Interviewer: What surface of the target does the binder cover?

Designer: A mostly helical face of YokI, a putative ribonuclease from Eubacteriales, with aromatic and aliphatic side chains lying among polar and charged ones. The binder is a nanobody. All structures and binding outcomes here are computational predictions, not measurements.

Interviewer: The target sequence, possibly one domain of the protein, is: MPKEYDIVEYGEKAPGFENHHGVMDKWLTENVDEYSSRAADSTSVRLTQDHHAQTKSIFQKWKIENFGFKGKVDWKNISPREIFNLSEQMFDAAGVPQNVRNDYYTELTSYLYKLLDKG

The starting nanobody, numbered sequentially rather than by an antibody scheme, is: QVQLQESGGGLVQAGGSLRLSCAASGNSISPFIVGWYRQAPGKERELVASINTRGSTNYADSVKGRFTISRDNAKNTVYLQMNSLKPEDTAVYYCAASLPLFSLGSRLSLDMVLYWGQGTQVTVSS

The predicted pose of the binder on its target:
């Protein structure tokens, strides 16, 4: 049974849920050479539609505050501390439990090492 | 969130040894790259040693062969064994941690540190 907060591959869809990249997909694309944007096997967190909308609202607020309404994010200049803080704010907005966050970061790390080991 | 607590600092004669411990609480240490920084008065913090989740280590040139970093995930603790201590090793030693996704090597660069301990004083008398 698919459940909210399952850690899943991005391409593993379930009705009523949306898959959220906890560390922004675009940040990984711009800062991790081996990472491919929205790869079907990339690590994500299953959220309800309402919670996923709340993460998107947090991102839009953050984007406007830092780059203006029409500005583009300069992902290469977003520090690890800054992207971690954004990731946590989005997780807060979606009510993601701490144990799920820990598991997500662990699985993302394992995924990135797997990409490196293949390269 | 993780909280880091250092212990094991103190006064020691040159040529002596100390073992520093960094105990984590509030969360498991296992998903983190962890390291030790030190800061002498009037100087910048410098990386002494770090250890990633896969056990790979990084050492400052000034401590290679004398210091050994290790981790014990079951005890939620990281250690710095310091041998052949010199007066130049006198500093406050800080435990530091981050997520390895920000650097997949073994080096815990200052700009990636997410969590700091409060520090423990090491004083090496000549």
């Amino acid at each position: 049974m698919p459940k909210e907060y399952d850690i899943v591959e991005y391409g593993e869809k379930a009705p009523g849920f949306e898959n959220h990249h906890g560390v922004m997909d675009k940040w990984l694309t711009e800062n991790v050479d081996e990472y491919s944007s929205r790869a079907a096997d990339s690590t994500s967190v299953r959220l309800t539609q309402d919670h996923h909308a709340q993460t998107k609202s947090i991102f839009q607020k953050w984007k406007i505050e830092n780059f203006g309404f029409k500005g583009k994010v300069d992902w290469k200049n977003i520090s690890p501390r800054e992207i971690f803080n954004l990731s946590e704010q989005m997780f807060d907005a979606a009510g993601v439990p701490q144990n799920v966050r820990n598991d997500y970061y662990t699985e993302l790390t394992s995924y990135l090492y797997k990409l490196l080991d293949k390269g | 969130q993780v909280q880091l607590q250092e212990s094991g600092g103190g006064l020691v004669q040159a040529g002596g040894s100390l073992r520093l411990s960094c105990a984590a609480s509030g969360n498991s240490i296992s998903p983190f790259i962890v390291g030790w920084y030190r800061q002498a008065p009037g100087k910048e913090r410098e990386l002494v040693a770090s250890i990633n989740t896969r056990g790979s280590t990084n050492y400052a040139d000034s401590v290679k062969g004398r210091f050994t970093i290790s981790r014990d995930n079951a005890k939620n603790t990281v250690y710095l064994q310091m041998n052949s201590l010199k007066p130049e090793d006198t500093a406050v030693y800080y435990c530091a941690a981050s997520l390895p996704l920000f650097s997949l090597g073994s080096r815990l660069s200052l700009d990636m540190v997410l969590y700091w301990g409060q520090g423990t004083q090491v004083t090496v008398s000549s």

Each trial alters the incumbent, the best design so far. What does L104M do in trial 1?

Designer: It ranks lower. The binder's L104, in CDR3, lies against the target's L112, Y113 and L116, and its backbone hydrogen-bonds to Y113. With methionine, the model finds no reliable placement for the nanobody. Both side chains are hydrophobic, so leucine's compact, branched shape may be what suits this patch.

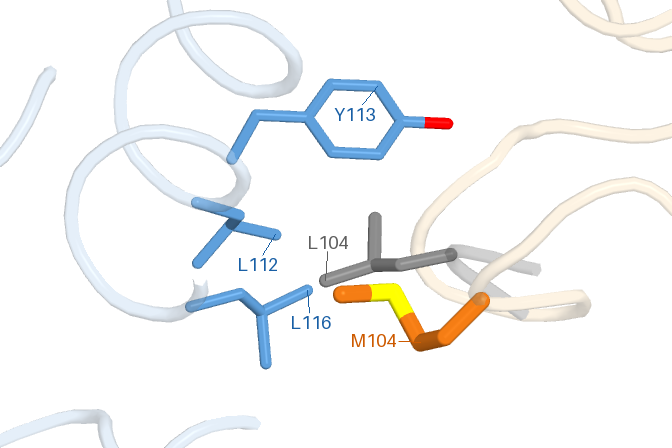
L104M beside the target's L112, Y113 and L116, with the old side chain gray, the new one orange and target residues blue. Dashes in these pictures mark polar contacts in a single prediction; the text follows the consensus of the predictions, so the two can differ.

Interviewer: Trial 2 is P100Y+L104Y. How does it fare?

Designer: It underperforms in silico. In the incumbent, CDR3's P100 rests on the target's T109, while L104 covers the hydrophobic patch. The variant has no dependable pose. The aromatic rings could be too bulky, but I can't separate their effects.

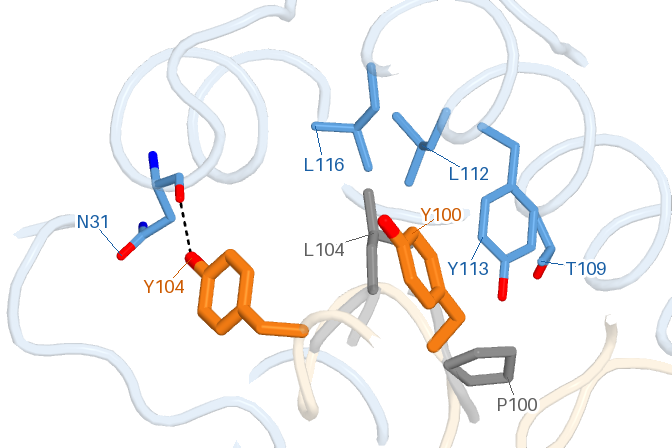
P100Y+L104Y with the target's N31, T109, L112, Y113 and L116.

Interviewer: And R54F, in trial 3?

Designer: It ranks about level, so the incumbent stays. R54, in the binder's CDR2, leans on the target's Y113 and forms a salt bridge with D117. Phenylalanine makes no lasting contact, and the binder's L104 loses its backbone hydrogen bond to Y113. The salt bridge seems dispensable in this design.

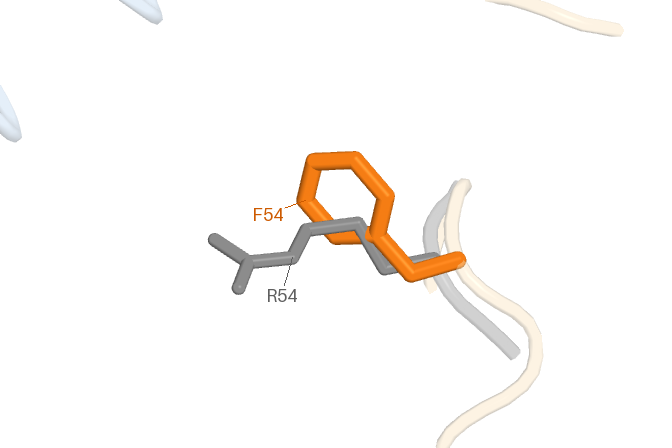
R54F, with the old binder laid onto the new pose and no target residue near enough to draw.

Interviewer: What comes of R54N+L114S in trial 4?

Designer: By the model, it is far less likely to bind. Besides removing the arginine, it takes away CDR3's L114, which sits against the target's R81 and F84. No convincing complex emerges. Since phenylalanine is tolerated at 54, I suspect the trade of leucine for a small, polar serine, though neither change is tested alone.

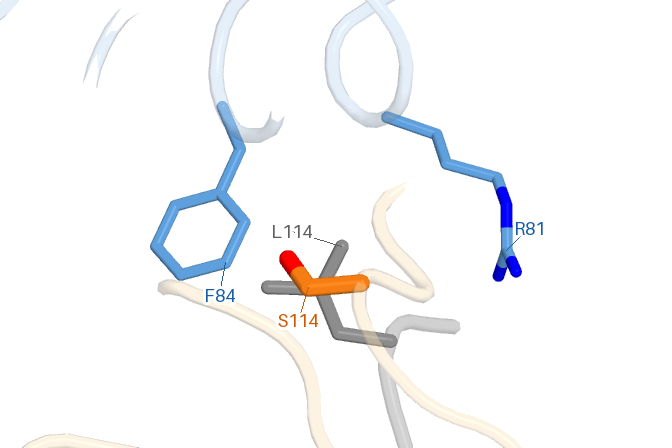
L114S with the target's R81 and F84.

Interviewer: Trial 5 brings R54D+L99R.

Designer: That ranks far lower, with no trustworthy pose. L99, in CDR3, normally nestles against the target's F84 and Y105. Arginine would bring a charge to that aromatic surface, while aspartate at 54 could repel the target's D117. Either or both might be responsible.

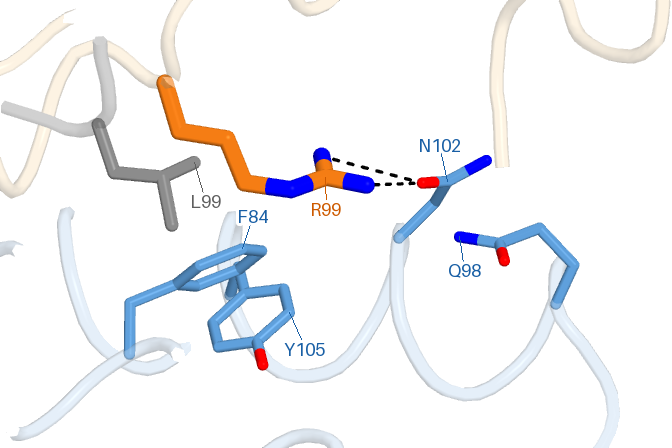
L99R with the target's F84, Q98, N102 and Y105.

Interviewer: What about L99W+F102S in trial 6?

Designer: It underperforms heavily in silico. The incumbent's F102, also in CDR3, contacts the target's W27, P80, I83 and F84, a hydrophobic cluster that serine could hardly cover. Tryptophan may also crowd the space L99 occupies by F84 and Y105. The model can't settle on a pose, so both explanations remain guesses.

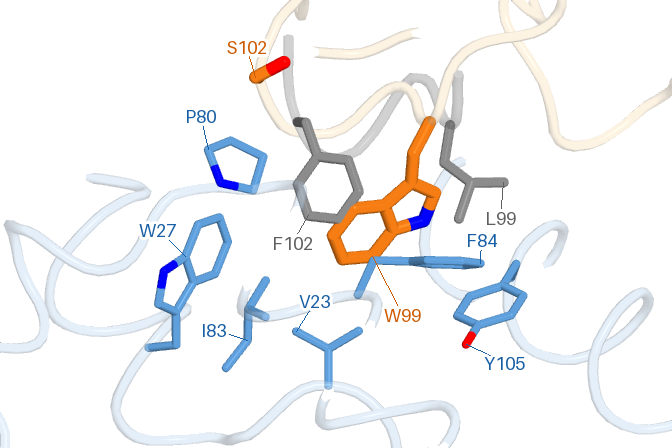
L99W+F102S with the target's V23, W27, P80, I83, F84 and Y105.

Interviewer: How does R54K do in trial 7?

Designer: The ranking is essentially unchanged, and the incumbent holds. Lysine keeps the charge but doesn't maintain arginine's contacts with the target's Y113 and D117. Elsewhere, the binder's P31 meets N102, and its L101 gains packing on Y105 and a backbone hydrogen bond to T109. Meanwhile P100 leaves T109 and L104 leaves L112. These shifts may roughly cancel.

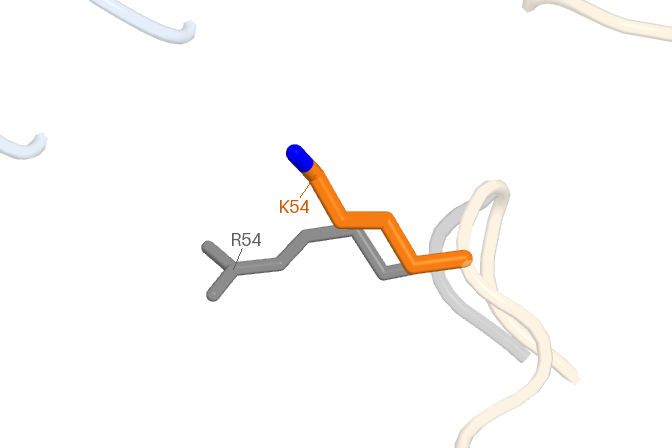
R54K, with the old binder laid onto the new pose and no target residue within drawing range.

Interviewer: Trial 8 is L101Y+S106P. What happens?

Designer: It ranks higher and becomes the incumbent. Both changes are in CDR3. L101 only grazes the target's V23, W27, Y105, L108, T109 and L112, whereas tyrosine packs properly against V23, W27, Y105 and L108. The larger ring plausibly fills a hollow that leucine leaves partly empty. Position 106 has no stable contact before or after, but proline could shape the loop, so the credit belongs to the pair. The binder's P31 also reaches the target's T106, while F102 loses F84.

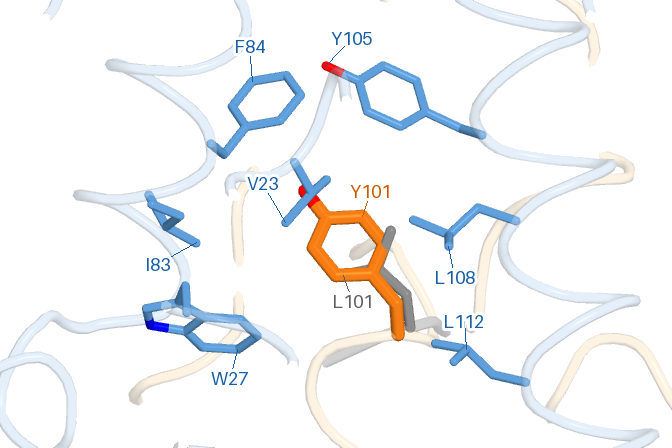
L101Y with the target's V23, W27, I83, F84, Y105, L108 and L112.

Interviewer: And S98G+P100S in trial 9?

Designer: This design is far more likely to bind, by the model, and both CDR3 changes carry forward. Locally little differs: position 98 makes no consistent contact either way, and serine at 100 rests on the target's T109 as proline does. The gains appear in CDR1, where S28 makes a backbone hydrogen bond to the target's N102, P31 packs against that same residue, and S30 meets T106. The binder's F102 gives up W27 and I83, and its M112 gives up P80. Adding glycine and removing proline both loosen a backbone, which may let the nanobody seat itself differently.

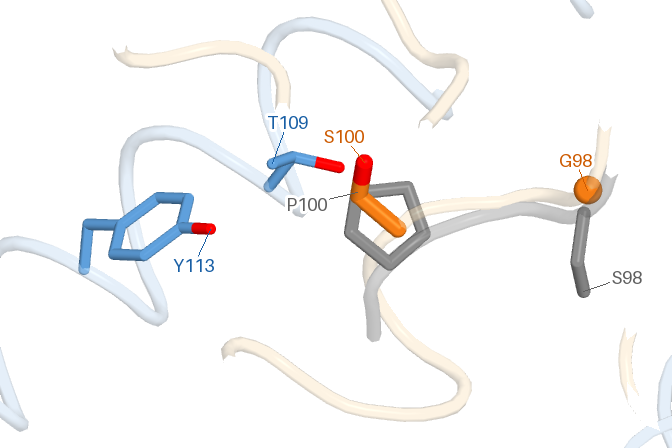
S98G+P100S with the target's T109 and Y113.

Interviewer: Where does Y101P+L104P land in trial 10?

Designer: It ranks much lower than the incumbent. Proline at 101 touches the target's T109 and L112 instead of the hollow around V23, W27, Y105 and L108. Proline at 104 only brushes Y113, losing leucine's packing and the backbone hydrogen bond, which proline cannot donate. The binder's S28, S30 and S100 also lose their holds on N102, T106 and T109. A new hydrogen bond from S100 to Y113 and F102's return to W27 and I83 apparently don't compensate.

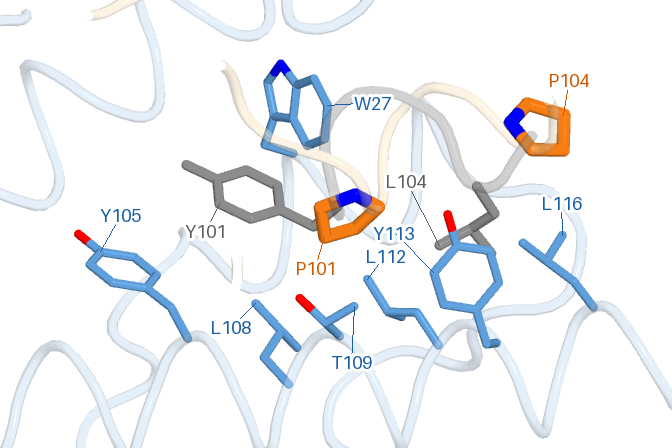
Y101P+L104P with the target's W27, Y105, L108, T109, L112, Y113 and L116.

Interviewer: Trial 11 tries N27Y+S30N.

Designer: It performs about the same in silico and isn't kept. In CDR1, N27 lies against the target's N102, while tyrosine instead packs on and hydrogen-bonds to Q98. The binder's framework residue Q1 loses its own backbone bond to Q98, and N30 only skims T106, where serine packs. It looks like an even exchange along this polar edge.

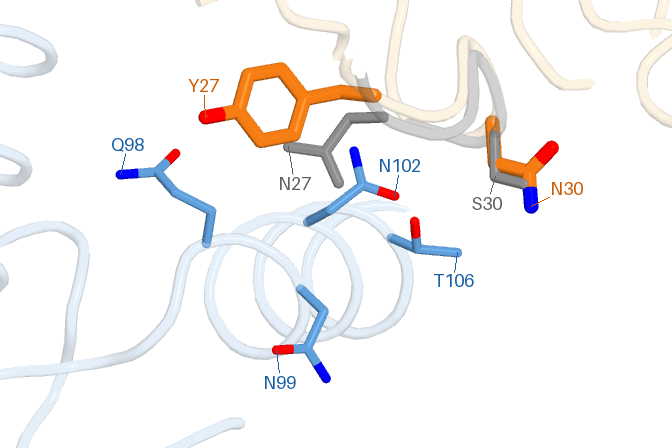
N27Y+S30N with the target's Q98, N99, N102 and T106.

Interviewer: What does S28Y+N52Q give in trial 12?

Designer: A design that ranks far lower. Tyrosine at 28 loses serine's backbone hydrogen bond to the target's N102 and finds no regular partner. In CDR2, glutamine at 52 keeps asparagine's hydrogen bond to Y113. The binder's Q1, S30 and L99 lose Q98, T106 and Y105 respectively, though N27 and S100 gain hydrogen bonds and F102 regains W27. A bulky residue may unseat CDR1, but the longer glutamine could contribute too.

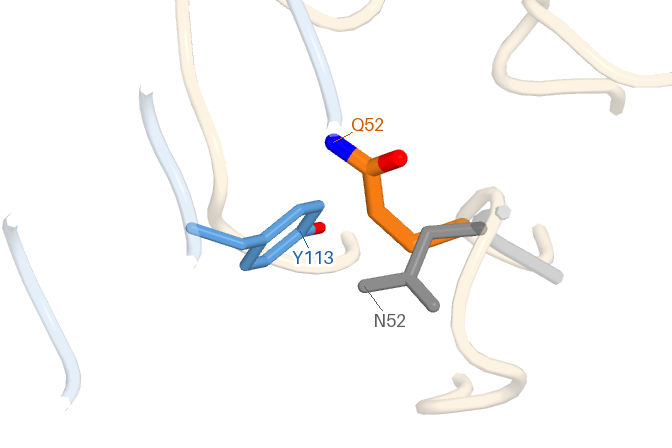
N52Q with the target's Y113.

Interviewer: How about T53F+V113E in trial 13?

Designer: The model makes it much less likely to bind and gives no reliable pose. T53, in CDR2, sits against the target's T109, where phenylalanine may not fit. V113, in CDR3, hydrogen-bonds to the target's R81 through its backbone. Glutamate might seem a natural partner for arginine, but that bond needs no charge and presumably depends on the loop's shape.

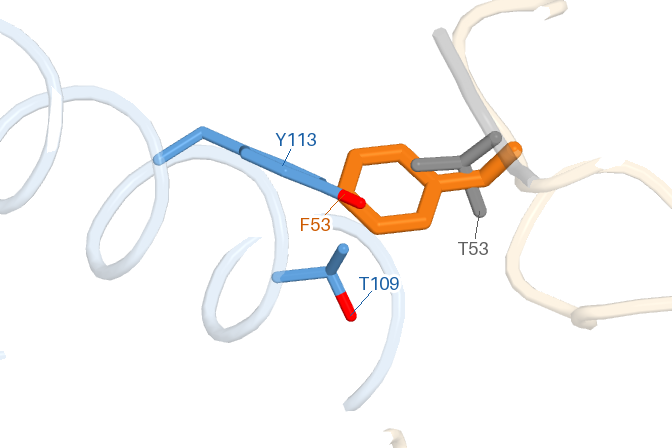
T53F with the target's T109 and Y113, the variant laid onto the earlier design's pose.

Interviewer: Trial 14 combines R54F+Y115F. What is the result?

Designer: It underperforms by a wide margin in silico. F54 stays against the target's Y113 but can't form the salt bridge to D117. In CDR3, F115 packs on F84, which tyrosine scarcely reaches. The binder's Y101 adds P80 and L112, and N27 hydrogen-bonds to N102, yet Q1, S28 and S30 lose their contacts along the polar edge. R54F alone is neutral in the starting design, so the cause could be Y115F, the combination, or a greater need for arginine in this incumbent.

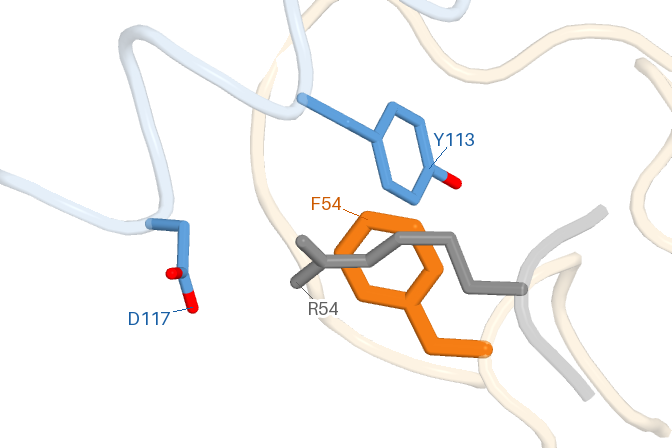
R54F with the target's Y113 and D117.

Interviewer: And S28L+V113Q in trial 15?

Designer: It ranks far below the incumbent, and the model can't place it with confidence. The binder's S28 and V113 both make backbone hydrogen bonds, to the target's N102 and R81 respectively. Larger side chains may disturb that geometry. This fits the other variants at both positions, although every one comes with a second change.

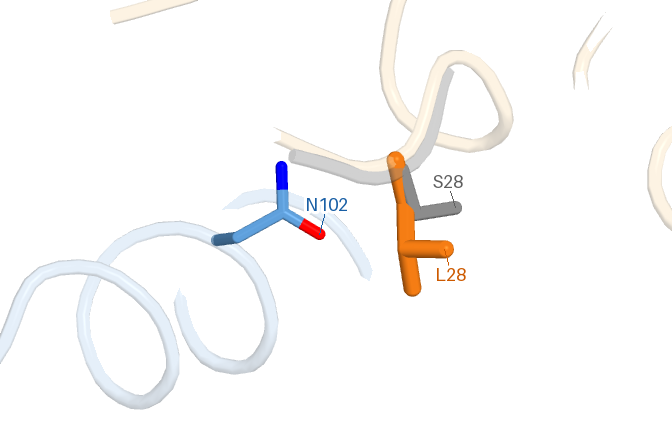
S28L with the target's N102, the variant laid onto the earlier design's pose.

Interviewer: What does S100G do in trial 16?

Designer: It outperforms the incumbent in silico and replaces it. Serine packs against the target's T109, while glycine hardly touches it, but the neighboring Y101 of the binder gains a backbone hydrogen bond to T109. This change stands alone, so it earns the credit. Glycine's freedom probably lets the main chain turn toward the helix.

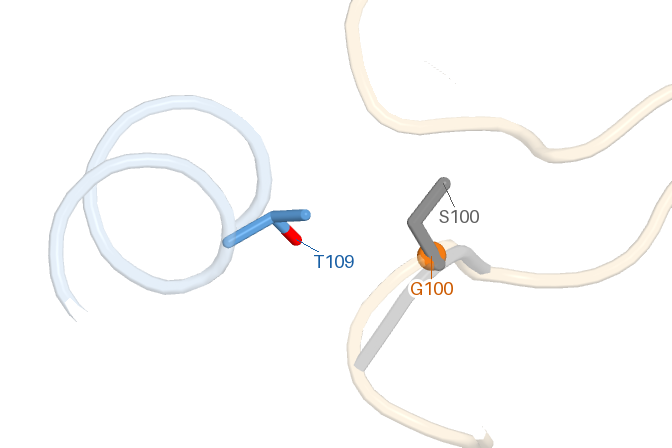
S100G with the target's T109.

Interviewer: Which design is best overall?

Designer: The one carrying S98G+P100G+L101Y+S106P relative to the start. It ranks far higher than the starting nanobody, and its predicted interface is confident.

Its sequence is: QVQLQESGGGLVQAGGSLRLSCAASGNSISPFIVGWYRQAPGKERELVASINTRGSTNYADSVKGRFTISRDNAKNTVYLQMNSLKPEDTAVYYCAAGLGYFSLGPRLSLDMVLYWGQGTQVTVSS

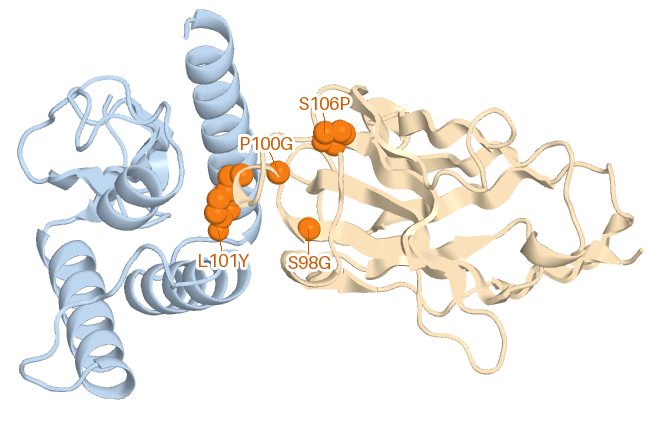
The final complex, with the target pale blue, the binder pale orange and side chains that differ from the start as orange spheres.

Interviewer: So what does this target want from a binder?

Designer: The predictions favor a hydrophobic CDR3 across its helices. The binder's Y101 fills the hollow by the target's V23, W27, Y105 and L108, and its L104 covers L112, Y113 and L116. The binder's L99, F102 and L114 gather around the target's F84. Glycine is favored at 100, alongside G98 and P106, whose separate contributions are unknown.

Around that core, the model favors backbone hydrogen bonds, from the binder's S28, Y101, L104 and V113 to the target's N102, T109, Y113 and R81 respectively. In CDR2, N52 and T53 meet the target's Y113 and T109, and R54 pairs with D117, though that salt bridge seems dispensable in the starting design.

The predictions argue against replacing L104, even with methionine. On the weaker evidence of paired changes, they also disfavor polar or charged residues at 99, 102 and 114, proline at 101, and larger side chains at 28, 53 and 113.